A tryptophan on a helix of GMP synthase is the landmark of the site explored here. Beside it lie charged side chains, a glycine-containing loop, and a second loop bearing leucine and glutamine. The binder is a helical miniprotein of 67 residues. All structures and changes in binding are computed, and none has been confirmed by measurement.

Target sequence: MRIGLLQCDDVAPELREAHGNYPGMFAALFHKVDPALEFVVWRCQDGEIPDDIDAVDAWLTTGSKHGVNDGLAWVDDLCGFVRRLWEAGKPLVGICFGHQLMAKALGGAVVKSPKGWGVGMSFNRVETGTEWMAPWQPSLDLLVSHQDQVSELPLQTRVLAGSDFCPFYLIQIGAHFLGVQGHPEFTKPYSRDLMALRAELVGEERVREGEASLSAPVDDTLMVRWILNFMRRAMEGR

Starting binder: MDPYKKFVREVRPLQKKYGLTEEEGDEVVAKMNELRRANPEGNDEETFKKQAEILEEFIKELKKRNQ

Folding the sequences together gives this model.
């Protein structure tokens, strides 16, 4: 299976030597589950938006430090591409920024959350199970780093998992779009370093809570199995 | 205004008004995508009003068919 990676950011220069960049982090995680996966990368933050919706079998976005509401031209262009995927029934999975982008592109809304930053671990309950959630688990616990949240859902959106902090944590839009607020590609060392780098923005107390939470198990490979099952079903159910 | 945001604003009240099932809602969105593909440049208010009217008639037909 070929996955088109819509890269929406780079790892900060301060952290890149130790952790690499997002495409490598995604490939390393996904290859733990299926080493035959092929990734093709478009640097969307540099204005490189794909032309051909059929260039790959399924699409995946990265996160970004940018907001979907920042008025950036490449974000607008990427929204246009996302809408082409939607109208053609092409599989797309959105991670963090991409989760928010999908919702905004299809008529939802994203806001800076009055609840503040989500950092460290997030603990979420599965509200609605689906056949592609195999192996089954009633919870989905992933690393997070976000200040914005989806606040209004597009038409035909199903909320699959969430918490009081982030109610729209895992959402499915129609049959071919899946969005998650969490970062399966983050490692605990990266999460710790990112919290330290952003400590002034996030706040000392929230960072301490996030760091303490890192002792909890992460469902990173489970999320990848669910994503791949979703993509394969969406491709077959055309 | 963005066409997809306009559709959410116009169609969501209709889904509530007619009590659409999840499957019926999926059919309405499929119809909406058809209208978008047929007129990708149509982002003006008059076009949205016409599309909303077409969608409401489609919803009425769905409810008759499923009753």
């Amino acid at each position: 299976m070929r996955i088109g990676l819509l890269q929406c950011d780079d790892v900060a220069p301060e952290l890149r030597e130790a952790h690499g960049n997002y495409p490598g982090m995604f490939a390393a995680l996904f290859h733990k589950v299926d080493p035959a996966l092929e990734f093709v990368v478009w640097r969307c933050q540099d204005g490189e938006i794909p032309d051909d919706i059929d260039a790959v079998d399924a699409w995946l976005t990265t996160g970004s430090k940018h907001g979907v509401n920042d008025g950036l031209a490449w974000v607008d262009d990427l929204c246009g591409f996302v809408r082409r995927l939607w109208e053609a029934g092409k599989p797309l999975v959105g991670i963090c920024f991409g989760h928010q982008l999908m919702a905004k592109a299809l008529g939802g809304a994203v806001v800076k959350s009055p609840k503040g930053w989500g950092v460290g671990m997030s603990f979420n309950r599965v509200e609605t199970g689906t056949e592609w959630m195999a192996p089954w688990q009633p919870s989905l616990d992933l690393l997070v780093s976000h200040q914005d949240q989806v606040s209004e859902l597009p038409l035909q959106t199903r909320v699959l998992a969430g918490s009081d902090f982030c109610p729209f944590y895992l959402i499915q839009i129609g049959a071919h779009f899946l969005g998650v607020q969490g970062h399966p590609e983050f490692t605990k060392p990266y999460s710790r370093d990112l919290m330290a780098l952003r400590a002034e923005l996030v706040g000392e107390e929230r960072v301490r809570e996030g760091e303490a939470s890192l002792s909890a198990p992460v469902d990173d490979t489970l999320m990848v199995r669910w994503i791949l099952n979703f993509m394969r079903r969406a491709m077959e159910g055309r | 205004m963005d066409p997809y945001k306009k559709f959410v604003r116009e169609v969501r009240p209709l889904q509530k008004k007619y009590g659409l099932t999840e499957e019926e809602g999926d059919e309405v969105v499929a119809k909406m995508n058809e209208l978008r593909r047929a007129n990708p440049e149509g982002n003006d208010e008059e076009t949205f009003k016409k599309q909303a009217e077409i969608l409401e008639e489609f919803i009425k037909e769905l409810k008759k068919r499923n009753q």

The binder's first two helices face the site, reaching from the target's Arg83, Trp86 and Glu87 across Gly107 to Leu155 and Gln156. Each candidate makes replacements in the reference, the best binder so far.

## Candidate 1: positions 15 and 22

After phenylalanine goes in place of Gln15 and arginine in place of Glu22, the binder is predicted to bind tighter. Position 15, on the first helix, trades a hydrogen bond to the target's Gln156 for ring contact with Leu155 and Gln156. Position 22, on the second, keeps its backbone hydrogen bond to Gln156, but its salt bridge with the target's Arg158 becomes a meeting of like charges. The binder's Tyr4 also loses the target's Glu87, and Arg12 its bond to Pro154. Covering the leucine plausibly outweighs these costs, though neither replacement is tested alone. Both carry forward.

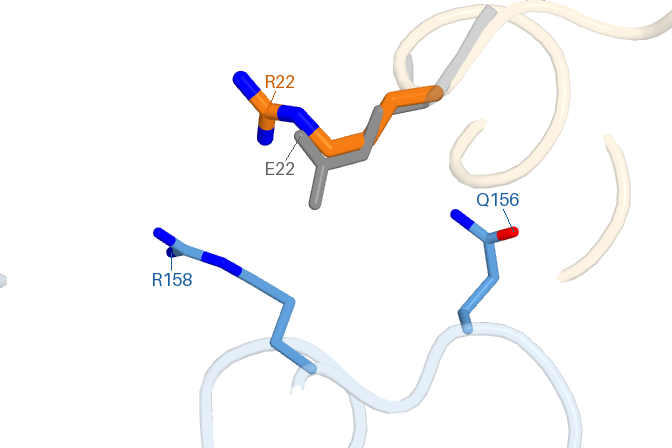
Arginine (orange) in place of Glu22 (gray), with the target's Gln156 and Arg158 (blue). Only one of the repeated predictions is pictured each time, with dashes for its possible hydrogen bonds; the text counts only contacts that most of the models share.

## Candidate 2: positions 12 and 22

With glutamine in place of Arg12 and histidine in place of Arg22, the binder is predicted to underperform the reference. Gln12, on the first helix, still touches the target's Leu155 but lacks arginine's hydrogen bond to the Leu153 backbone. His22 rests against Arg158 without the like-charge pairing, so the lost bond seems the likelier cost.

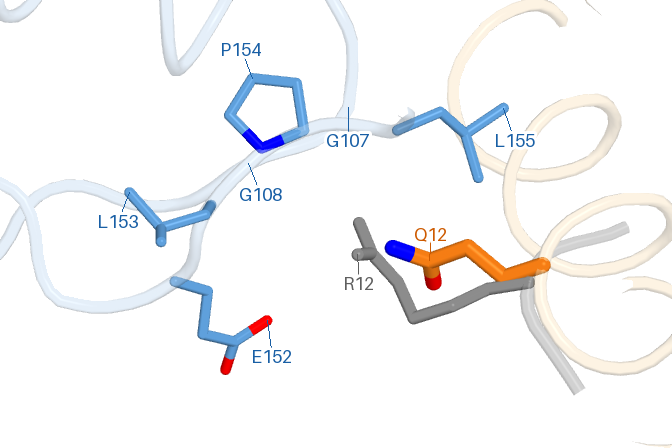
Glutamine in place of Arg12, near the target's Leu153, Pro154 and Leu155.

## Candidate 3: positions 12 and 37

With leucine in place of Arg12 and glutamine in place of Arg37, the predicted hold on the target loosens sharply, and no reliable bound arrangement emerges. The arginines bonded to the target's backbone, at Leu153 and Glu87 respectively. Leucine's side chain cannot hydrogen-bond, and glutamine may fall short.

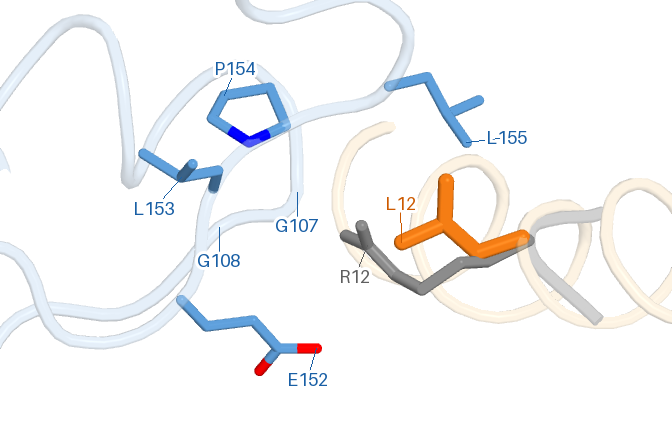
Leucine in place of Arg12, overlaid on the reference pose near the target's Leu153 and Leu155.

## Candidate 4: positions 26 and 36

After asparagine goes in place of Asp26 and tyrosine in place of Arg36, the binder is computed to bind far more loosely, and its placement is uncertain. On the second helix, Asp26 hydrogen-bonded to the target's Gln156, and Arg36 formed a salt bridge with Glu87. Both charges vanish, and either loss could matter.

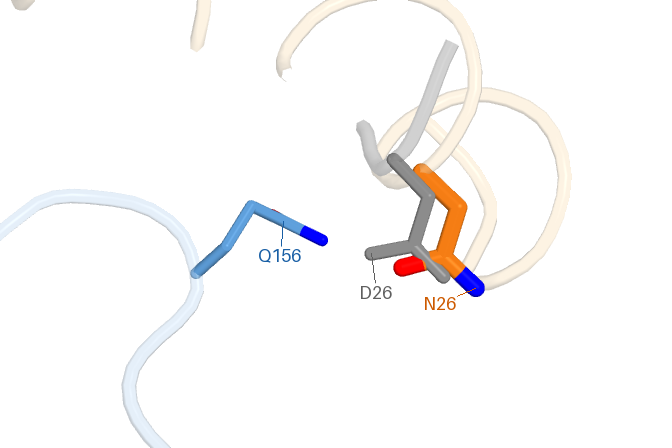
Asparagine in place of Asp26, overlaid on the reference pose beside the target's Gln156.

## Candidate 5: positions 8 and 37

With isoleucine in place of both Val8 and Arg37, the binder is expected to fall far behind the reference, with no dependable docking. Val8, on the first helix, lay against the target's Gly107 and Leu155. Extra branched bulk may fit poorly there, while Ile37 cannot supply arginine's bond to the Glu87 backbone.

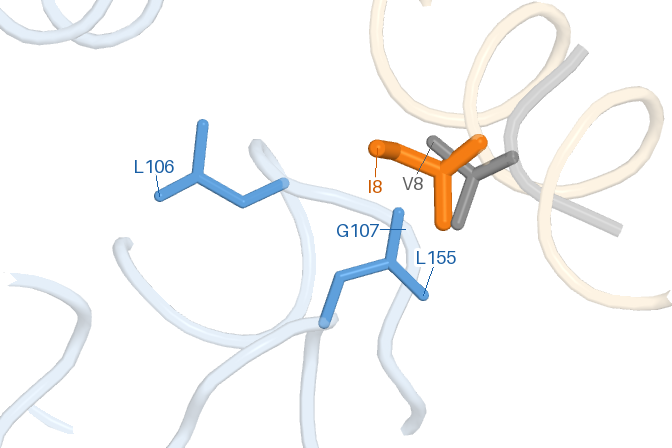
Isoleucine in place of Val8, overlaid on the reference pose near the target's Gly107 and Leu155.

## Candidate 6: positions 22 and 29

With aspartate in place of Arg22 and asparagine in place of Val29, the computed hold weakens greatly, leaving the pose unresolved. Aspartate should in principle suit the target's nearby Arg158. Suspicion therefore falls on position 29, where a polar amide displaces a hydrophobic side chain that sat against the target's Trp86 and Gln156.

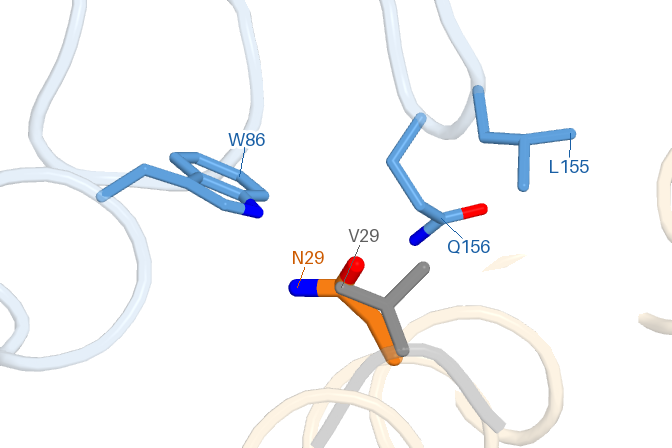
Asparagine in place of Val29, with the target's Trp86, Leu155 and Gln156.

## Candidate 7: positions 8 and 26

After alanine goes in place of Val8 and serine in place of Asp26, predicted binding is much weaker, and no trustworthy complex forms. Both side chains shrink: alanine may cover less of the target's Gly107 and Leu155, and serine may not reach Gln156.

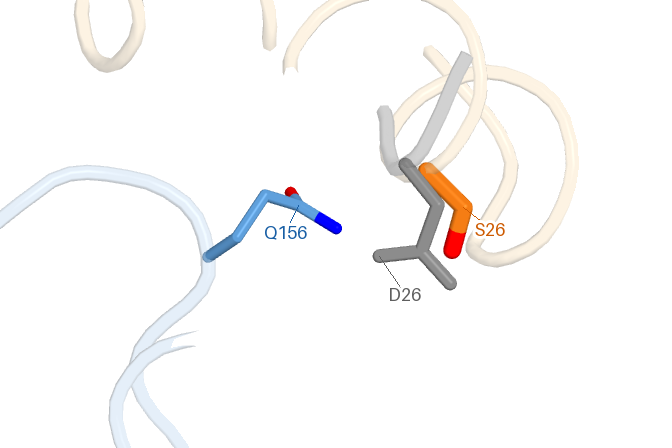
Serine in place of Asp26, overlaid on the reference pose beside the target's Gln156.

## Candidate 8: positions 13 and 62

With alanine in place of Pro13 and methionine in place of Leu62, the binder is predicted to outperform the reference. Neither position, on the first and third helices respectively, steadily touches the target before or after, so contacts do not explain the gain. Removing a helix-distorting proline may steady the binder. Both replacements stay.

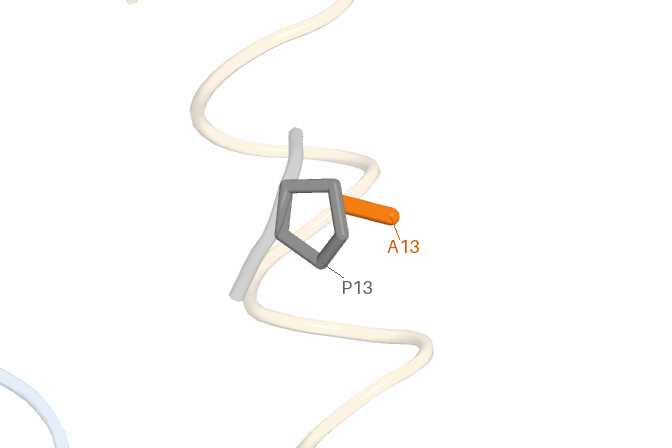
Alanine in place of Pro13, with no target residue close enough to draw.

## Candidate 9: positions 12 and 37

With glutamine in place of Arg12 and isoleucine in place of Arg37, the modelled hold loosens greatly. The new side chains still touch the target's Leu155 and Glu87 respectively, but the hydrogen bonds to its backbone are gone. A new salt bridge from the binder's Arg9 to the target's Glu152 does not compensate. Mere contact seems a poor substitute for those bonds.

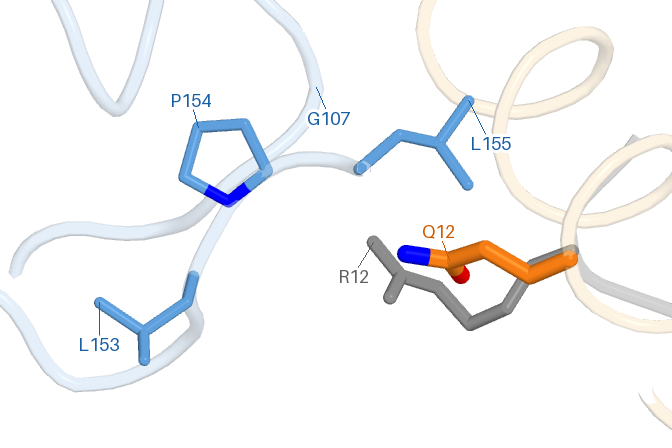
Glutamine in place of Arg12, near the target's Gly107, Leu153 and Leu155.

## Candidate 10: positions 4 and 8

After aspartate goes in place of Tyr4 and methionine in place of Val8, the binder is expected to bind far more loosely and finds no clear position. Tyr4, early in the first helix, leaned on the target's Arg83 and Leu106. A small carboxylate probably cannot cover that surface as a ring does, though Met8 may share the blame.

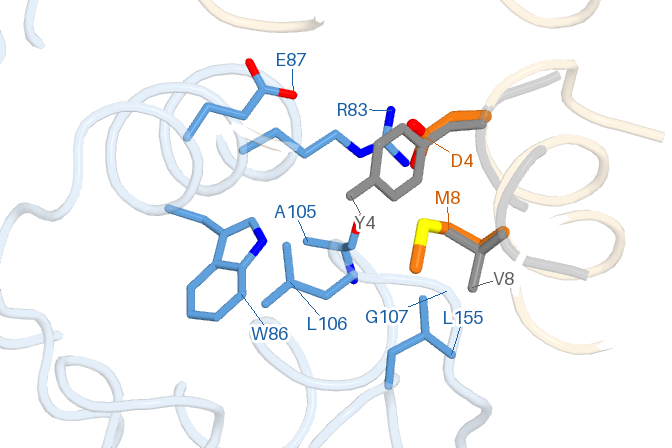
Aspartate in place of Tyr4 and methionine in place of Val8, overlaid on the reference pose near the target's Arg83, Leu106 and Gly107.

## Candidate 11: positions 29 and 36

With leucine in place of Val29 and histidine in place of Arg36, the binder is expected to trail the reference badly, its docking uncertain. Leucine may crowd the target's Gln156, which valine touched. Histidine, shorter and mostly neutral, is unlikely to preserve the salt bridge to Glu87.

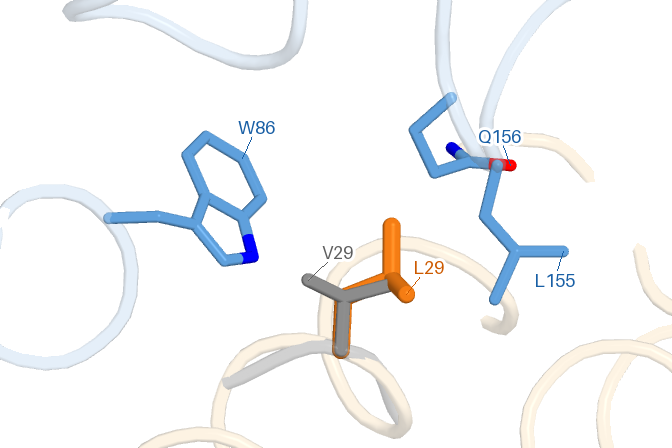
Leucine in place of Val29, overlaid on the reference pose near the target's Trp86 and Gln156.

## Candidate 12: positions 11 and 33

With leucine in place of Val11 and methionine in place of Asn33, the predicted hold is essentially unchanged. Leu11, on the first helix, meets the target's Leu155 as valine did. Met33, on the second, exchanges a hydrogen bond to Trp86 for nonpolar contact with it and still touches Glu87. The trade appears even, and the reference stands.

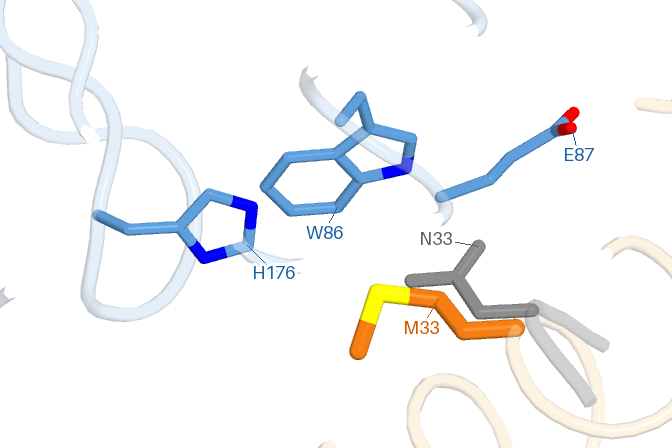
Methionine in place of Asn33, with the target's Trp86 and Glu87.

## Candidate 13: positions 15 and 36

After asparagine goes in place of Phe15 and lysine in place of Arg36, the binder is predicted to bind much more weakly, with no settled pose. Asparagine gives up the ring that covered the target's Leu155 and Gln156. Lysine keeps a positive charge for Glu87 but lacks arginine's broad bonding group, so either change could contribute.

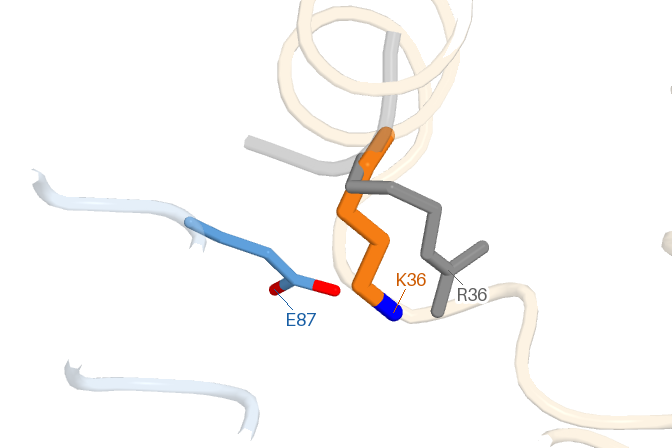
Lysine in place of Arg36, beside the target's Glu87.

## Candidate 14: positions 8 and 16

With glutamine in place of Val8 and glutamate in place of Lys16, the binder is computed to outperform the reference. Gln8 keeps contact with the target's Gly107 but leaves Leu155, while position 16, also on the first helix, has no lasting target contact either way. These contacts do not account for the gain. Both replacements carry forward.

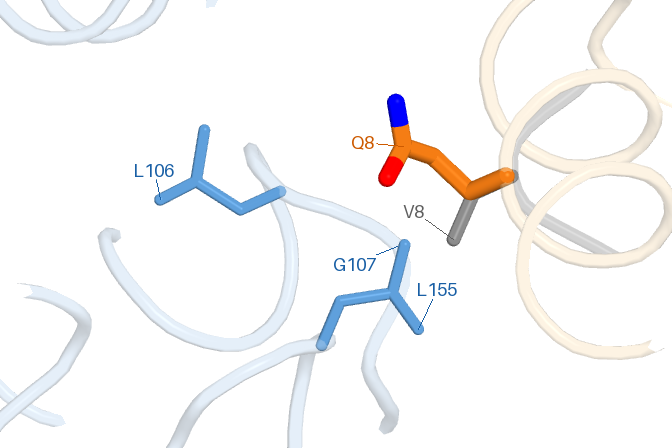
Glutamine in place of Val8, with the target's Leu106, Gly107 and Leu155.

## Candidate 15: positions 4 and 29

With tryptophan in place of Tyr4 and phenylalanine in place of Val29, the expected hold loosens drastically, and the binder cannot be placed reliably. The larger side chains may overfill their spaces, by the target's Arg83 and Leu106 for position 4, and by Trp86 and Gln156 for position 29.

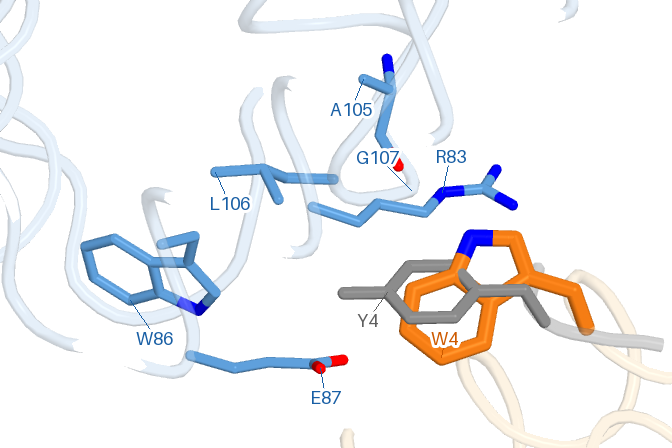
Tryptophan in place of Tyr4, overlaid on the reference pose near the target's Arg83, Trp86 and Leu106.

## Candidate 16: positions 2 and 15

After alanine goes in place of Asp2 and leucine in place of Phe15, the binder is predicted to bind more loosely. Its opening loop loses a salt bridge to the target's Arg83, and Leu15 only grazes Leu155 and Gln156. The binder's Arg9 gains a salt bridge to Glu152, apparently too little to offset these losses.

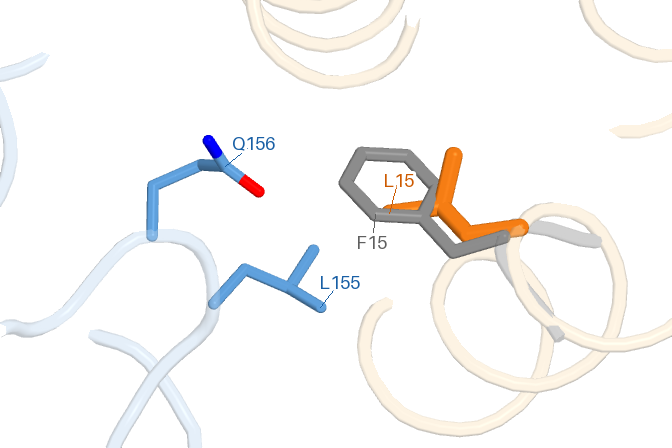
Leucine in place of Phe15, with the target's Leu155 and Gln156.

## Candidate 17: positions 4 and 25

With leucine in place of Tyr4 and alanine in place of Gly25, the binder is predicted to fall well below the reference, without a credible pose. Leucine lacks the flat ring that met the target's Arg83 and Leu106. Gly25, on the second helix, just brushed Gln156, where even a methyl group might intrude.

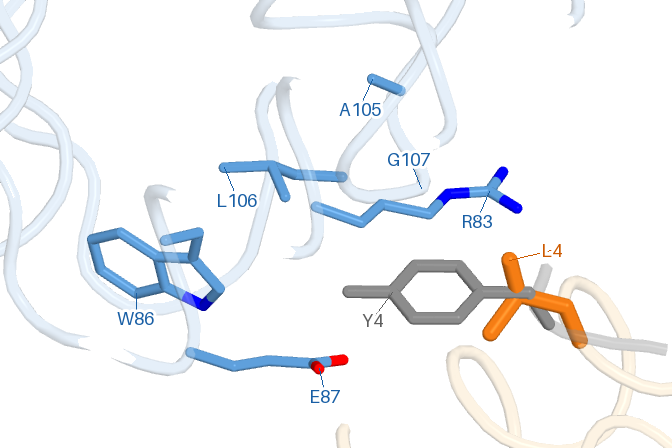
Leucine in place of Tyr4, overlaid on the reference pose near the target's Arg83 and Leu106.

## What the target wants

The best design is candidate 14, carrying Gln8, Ala13, Phe15, Glu16, Arg22 and Met62. It is predicted to bind far better than the start, with a confidently modelled interface.

Final binder: MDPYKKFQREVRALFEKYGLTREEGDEVVAKMNELRRANPEGNDEETFKKQAEILEEFIKEMKKRNQ

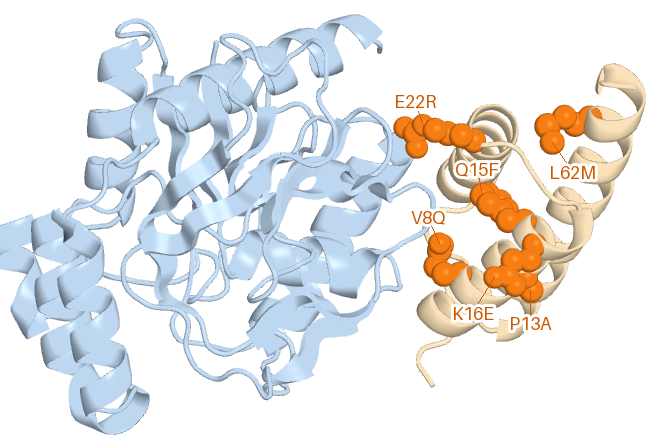
The final complex, with the target pale blue, the binder pale orange, and side chains that differ from the start as orange spheres.

Because replacements come in pairs, each position's preference remains an inference. The predictions favor closely fitted nonpolar contacts: the binder's Tyr4 on the target's Arg83 and Leu106, Phe15 on Leu155 and Gln156, and a compact Val29 between Trp86 and Gln156.

Around these, they favor long hydrogen-bond donors reaching the target's backbone, with Arg12 at Leu153 and Arg37 at Glu87; the final model also has Lys5 bonding to Gly108. They likewise favor keeping the binder's Asp2 by the target's Arg83, Asp26 by Gln156, and Arg36 by Glu87. Glutamine is accommodated at position 8, and positions 11 and 33 appear to tolerate larger hydrophobic side chains.

The predictions discourage giving up arginine at 12, 36 or 37, shrinking the side chain at 15, or changing size or polarity at 4 and 29.